The surface this binder covered was mostly β-strand, a patch of hydrophobic side chains bordered by charged residues and loops. It belonged to a dUTP diphosphatase from the Terrabacteria group.

The target sequence: MKRGFIVTNDSVSKPKRSTSRSAGYDFVSPVEVLIKPGDKVMIDSCVRVYCNKNEYLACHIRSSLGSRGITLTNCTGIIDSDYFDTGNTIKMMLINNGEEPVLIDKGDRVMQGIFCEYLLADDDDVTVERTGGLGSTGN

The starting 70-residue minibinder: QNYPEIEEFIDSAYRNNYEILSKEASDRPGLNPALLISTAIARVLSMFDTYEERDAAKAYLEKRIEELKQ

Predicted complex (target, then binder):
């Protein structure tokens, strides 16, 4: 399988594009949440992503939320291909930089993800692999 | 593996956030308890640095809150 999504909660649908020419796949919120000015929240998307090793998922806030001052805390979420090996779902970290409260309902589209390829610098020599989500070293 | 200090922090953070939200809701009719709970959880989860911590905190809070509804 080259690239795709795995949902981890029956109440969540796989991300899909809005139209045949949309670049992004829409991620929905599985929960309702009110984000007041200055608040930071985390919403678990309940979605895992996989893609080829030369690809990543670039995550961006949807324009309808961005226009109201909601941003991803890291501006753009970069999900590397080896994130899948951790078993973790994609987390949506949001902050309200606007002046009004913003309500997100269950099923509202929050974030869009775009599958991208990436290139390496000529002198890149990194060979370290991510520890692939197997047992912890603690306790 | 459970660490009582981490669980106590999560419980305290949840309570503090829920109390703030609940006070504001009593001043503004129309906000529902389910929204306040979901919002408080989401605010607490944003306080952790790693995905593993966030997943563990989410599971703990959801279980804890469900137990309190009993």

The binder's second helix lay across target V33, L34, V41 and M42, while its third reached target D44, Y83 and K91. All structures were computer models, and all binding effects were predicted from them, not measured. I'll call the best design so far the reference; each trial started from it, and only improvements were kept.

Trial 1 made two changes to the binder, S46E and R54L. S46 had hydrogen-bonded to the backbone of target K40, and R54 had rested against target M42 and M93. The predicted outcome for binding was a steep decline. No reliable pose emerged, perhaps because glutamate could not fit where serine met the strand.

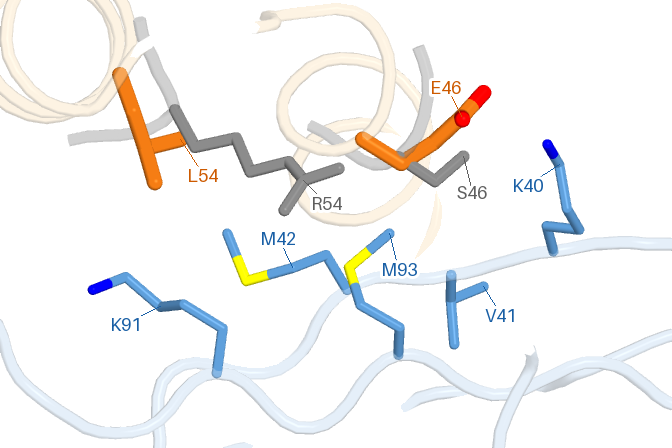
S46E and R54L near target K40, M42 and M93, with old side chains gray, new ones orange and target residues blue. The close-ups each come from a single predicted structure, whose polar contacts are dashed; some don't hold up in repeat predictions, and the text doesn't count them.

In trial 2, E52M changed a binder residue without a steady partner, and R54E reversed the charge over target M42 and M93. Together they were expected to lower affinity sharply. The binder's placement became uncertain, and glutamate may have suited those methionines poorly.

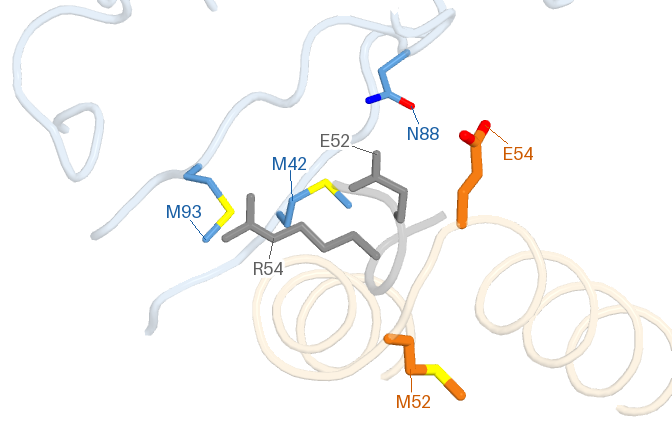
R54E and E52M, overlaid on the earlier pose, near target M42, N88 and M93.

Trial 3 combined S38V and R43S, where serine had touched target E32 and arginine had formed a salt bridge with target D39. Compared with the reference, the pair was predicted to reduce affinity greatly. No convincing complex remained, possibly for want of that bridge.

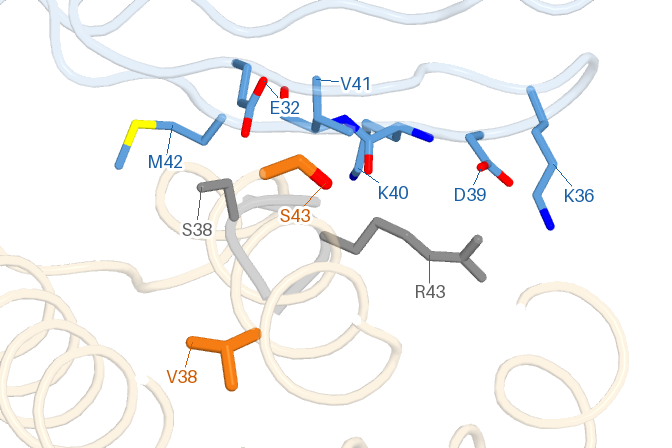
R43S and S38V on the earlier pose, near target E32, K36 and D39.

Next came A42D and Y51K. Binder A42 had sat against target V41, with a backbone hydrogen bond to M42, while binder Y51 had leaned on target Y83 and K91. The modelled interaction suffered badly, leaving no dependable pose. Burying aspartate against a strand would probably be costly, though either change could have been responsible.

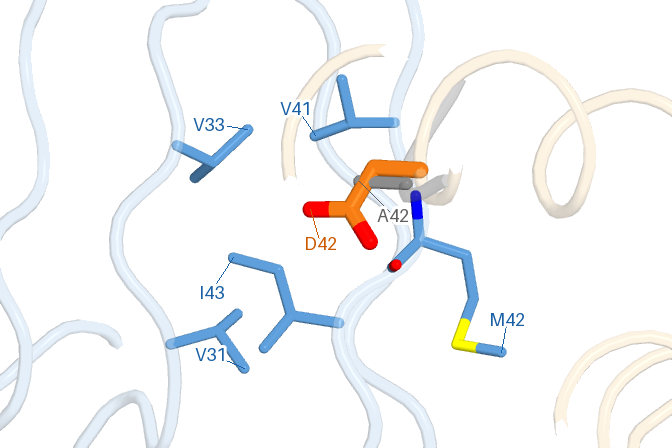
A42D on the earlier pose, near target V33, V41 and M42.

Trial 5 paired R43K, at the bridge to target D39, with Y51K, at the contact with target Y83 and K91. This variant was predicted to bind far worse, and its position was unresolved. Since R43K conserved the charge, I would suspect the lysine at 51, close to the target's positive K91.

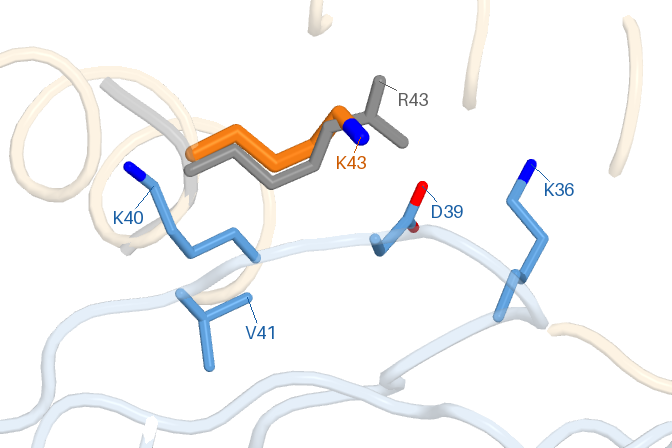
R43K on the earlier pose, near target K36 and D39.

Trial 6 again replaced the ring against target Y83 and K91 through Y51K, adding M47F at a position with no steady target contact. The computed outcome was a large decline, with no trustworthy pose. The recurrence pointed toward Y51K, although phenylalanine could have disturbed the binder's own packing.

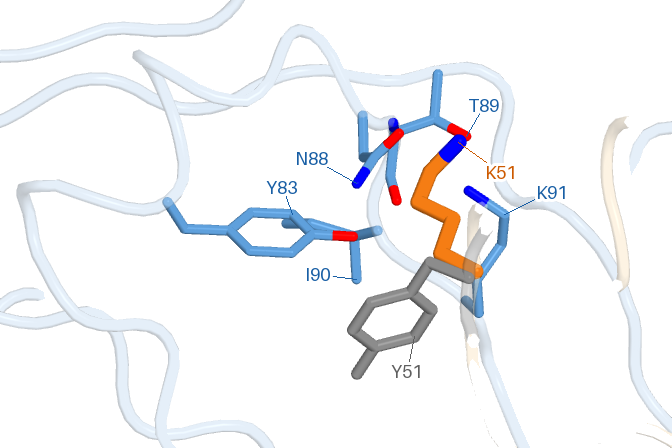
Y51K on the earlier pose, near target Y83, N88 and K91.

Trial 7 brought Q1R at the binder's free tip and R54K over target M42 and M93. These were expected to leave affinity essentially intact, so neither was kept. R1 found no steady partner, and K54 touched only M42, suggesting that the contact with M93 was dispensable.

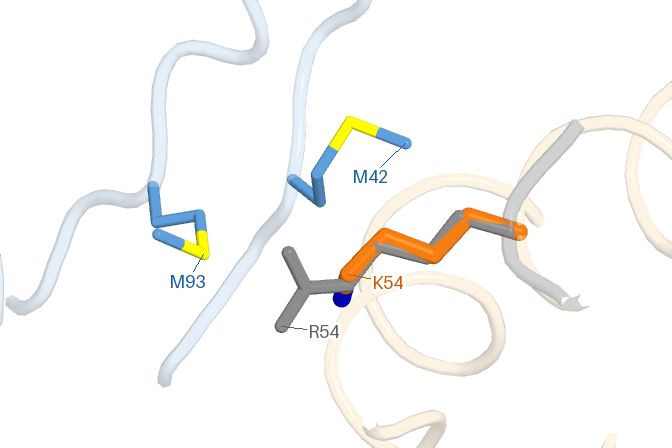
R54K beside target M42 and M93.

In trial 8, A34Q replaced an alanine grazing target E32, and Y51R replaced the tyrosine against target Y83 and K91. Relative to the reference, they were predicted to reduce affinity severely. No clear pose survived, and a positive charge near K91 was again a plausible cause.

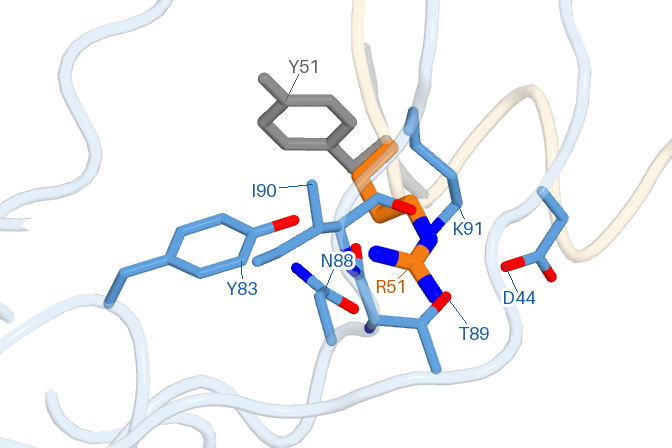
Y51R on the earlier pose, near target D44, Y83 and K91.

Trial 9 joined T39Y with Y51H. Besides the ring against target Y83 and K91, this replaced a threonine that touched target V33 and L34 and hydrogen-bonded to the latter's backbone. The predicted interaction suffered heavily. The binder could not be placed reliably, perhaps because tyrosine was too bulky for the threonine's site.

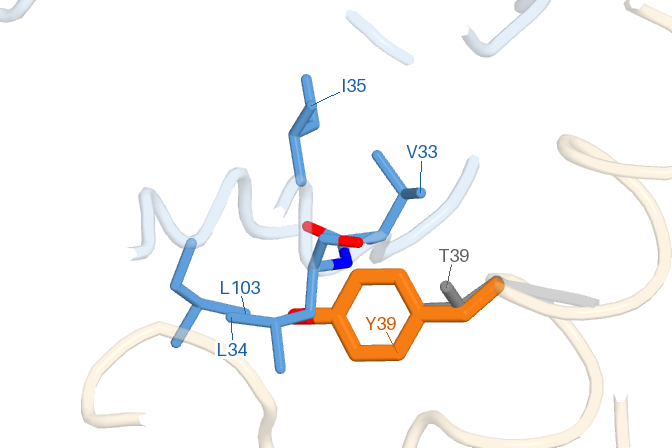
T39Y on the earlier pose, near target V33, L34 and L103.

Trial 10 tried S38T, at the contact with target E32, and Y51K, at the contact with target Y83 and K91. The variant was predicted to bind worse. It adopted a different pose, with T38 brushing target R68 and K51 lacking any steady partner, consistent with lysine being unwelcome at the original site.

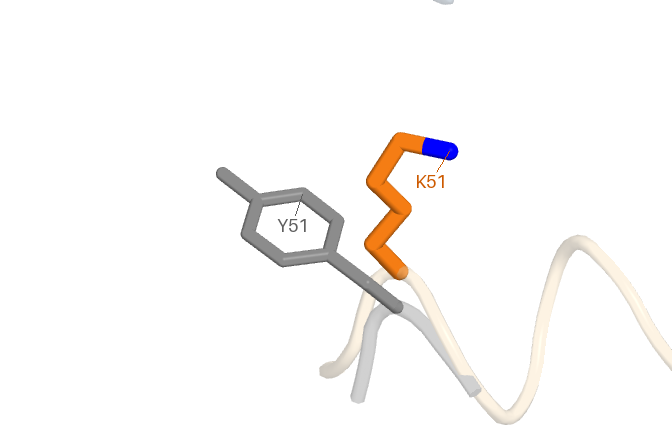
Y51K, with the old binder overlaid on the new pose and no target residue close enough to draw.

The changes in trial 11 were S46V and Y51E, removing the hydroxyl bonded to target K40's backbone and the ring against target Y83 and K91. The predicted outcome was a sharp decline, without a settled pose. Valine's inability to make that hydrogen bond may have mattered, as may the charge at 51.

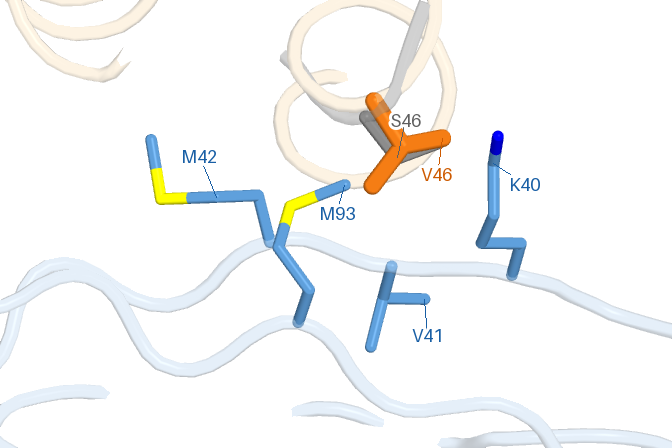
S46V on the earlier pose, near target K40, V41 and M42.

Trial 12 combined Y3R, away from the interface, with L35H. That leucine had nestled among target E32, V33, L34 and L103. The pair was expected to lower affinity greatly. No reliable complex formed, and histidine was probably too polar for this largely hydrophobic spot.

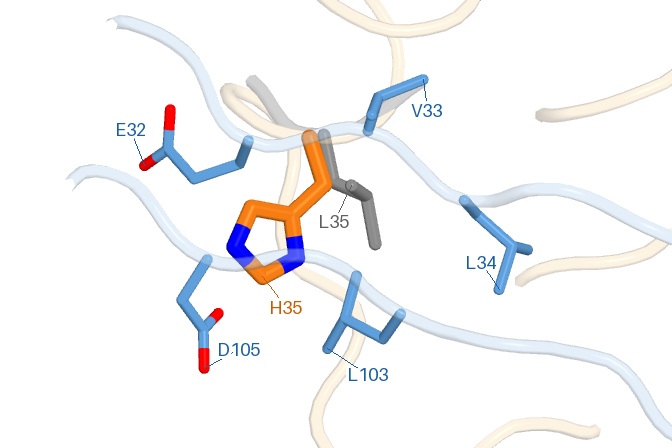
L35H among target E32, V33, L34 and L103.

Trial 13 introduced N32S, in a binder loop grazing target E32, and Y51S, where the ring met target Y83 and K91. Compared with the reference, they were predicted to enhance affinity greatly, and this variant became the new reference. S32 still only grazed E32, but S51 hydrogen-bonded to target Y83 and touched N88.

Elsewhere, binder E52 gained a hydrogen bond to target N88, and binder S38 gained one to the backbone of target E32. Binder S46 reached target M93, while binder K58 lost its packing against target D44. A small, neutral hydroxyl at 51 may have let the helix settle closer, though neither change was tested alone.

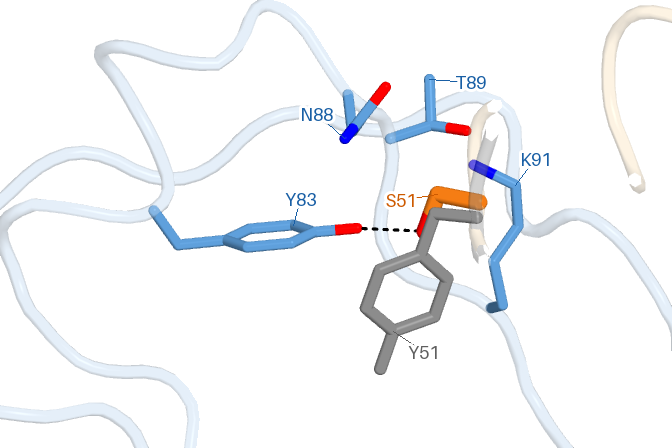
Y51S beside target Y83, N88 and K91.

On that background, trial 14 made R43E, at the salt bridge to target D39, and E52A, at the new hydrogen bond to target N88. The modelled interaction suffered severely, and the pose became uncertain. Glutamate would likely repel D39, and alanine's side chain could offer N88 no hydrogen bond.

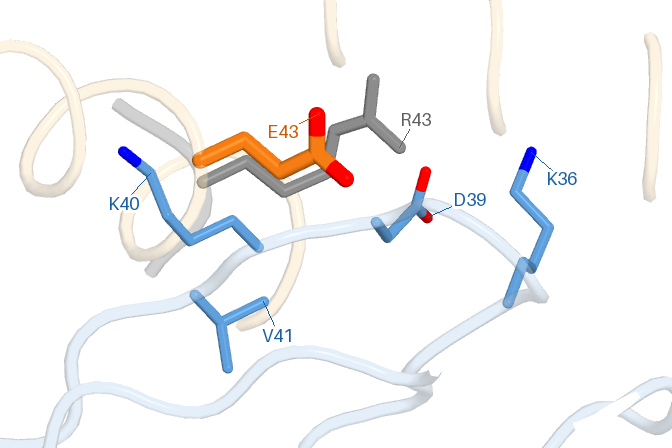
R43E on the earlier pose, near target K36 and D39.

Trial 15 paired L35K, at the leucine against target V33, L34 and L103, with E52L, at the partner of target N88. The variant was predicted to bind far worse, with no dependable placement. It plausibly mismatched both sites, putting charge on a hydrophobic patch and hydrocarbon beside a polar amide.

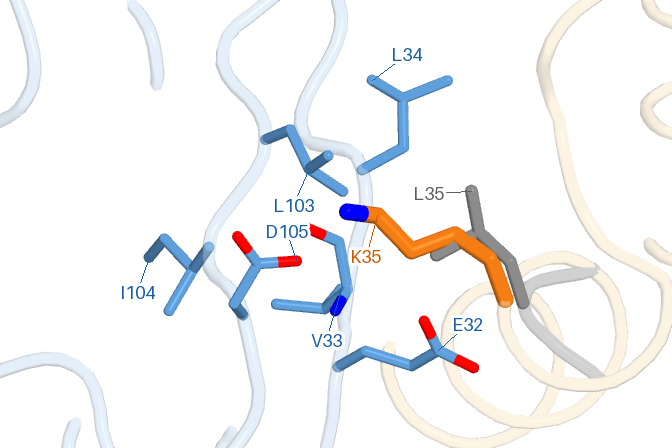
L35K on the earlier pose, near target V33, L34 and L103.

Trial 16 made the changes R43K and R54I. In the reference, R43 bridged to target D39 and R54 lay against target M42. The predicted outcome was an improvement, and both were carried forward. K43 kept the bridge, still near the like charge of target K36, while I54 touched target M42 and K91. Binder K58 regained its packing against target D44, and binder S46 lost target M93. Isoleucine may have suited the methionine and the lysine's hydrocarbon stem, but its share of the gain could not be separated.

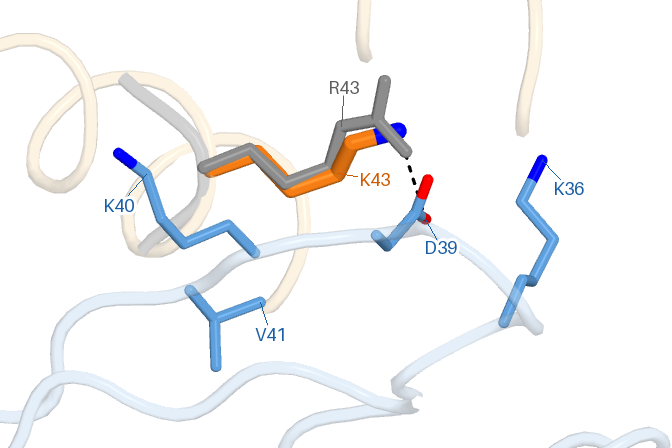
R43K beside target K36 and D39.

In trial 17, E24R replaced the binder's salt-bridge partner for target K36, and L35F enlarged the residue against target V33, L34 and L103. They were expected to lower affinity steeply, and no clear pose emerged. Arginine may have repelled K36, or the rigid ring may have fitted poorly.

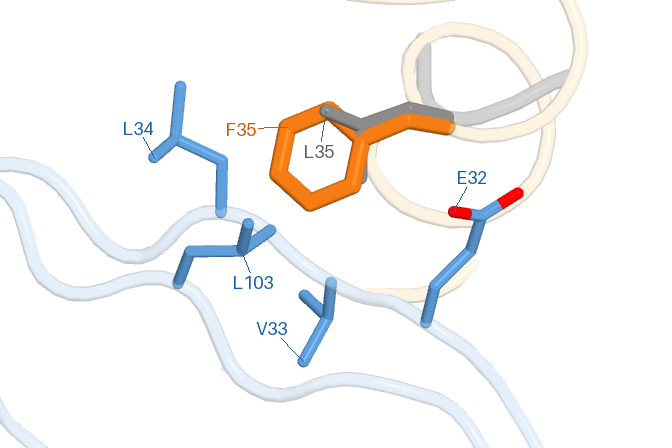
L35F on the earlier pose, near target V33, L34 and L103.

Trial 18 tried E24M and K43Q, neutralizing the binder's partners for target K36 and D39, respectively. Against the reference, they were predicted to reduce affinity greatly. The binder had no reliable position, suggesting that at least one of those salt bridges mattered.

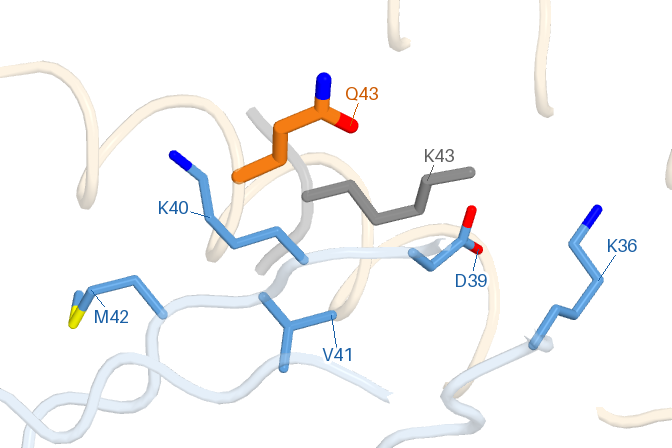
K43Q on the earlier pose, near target K36 and D39.

The best design overall came from trial 16. It carried N32S, R43K, Y51S and R54I, had a confidently modelled interface, and was predicted to bind far better than the start.

Its sequence: QNYPEIEEFIDSAYRNNYEILSKEASDRPGLSPALLISTAIAKVLSMFDTSEEIDAAKAYLEKRIEELKQ

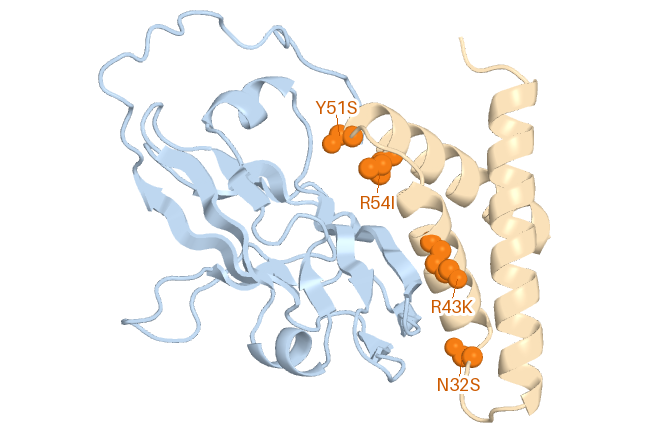
The whole final complex, with the target pale blue, the binder pale orange and side chains differing from the start as orange spheres.

So what did this target want from a binder? Because changes came in pairs, the lessons for single positions remained inferences. Along the strands, the predictions favored a close fit: leucine at binder position 35, threonine at 39, alanine at 42 and serine at 46, with both hydroxyls bonding to target backbone. Around that core they favored complementary charges, with glutamate at 24 for target K36 and lysine or arginine at 43 for target D39. Binder D55 and K58 also bridged to target K91 and D44, but were never varied.

On the third helix, the favored combination was a small hydroxyl at 51 facing target Y83, glutamate retained at 52, and a hydrocarbon surface at 54 over target M42. The predictions argued against charge at 51, bulky or charged replacements in the close-fitting strand contacts, and neutralizing or reversing the charges at 24 and 43.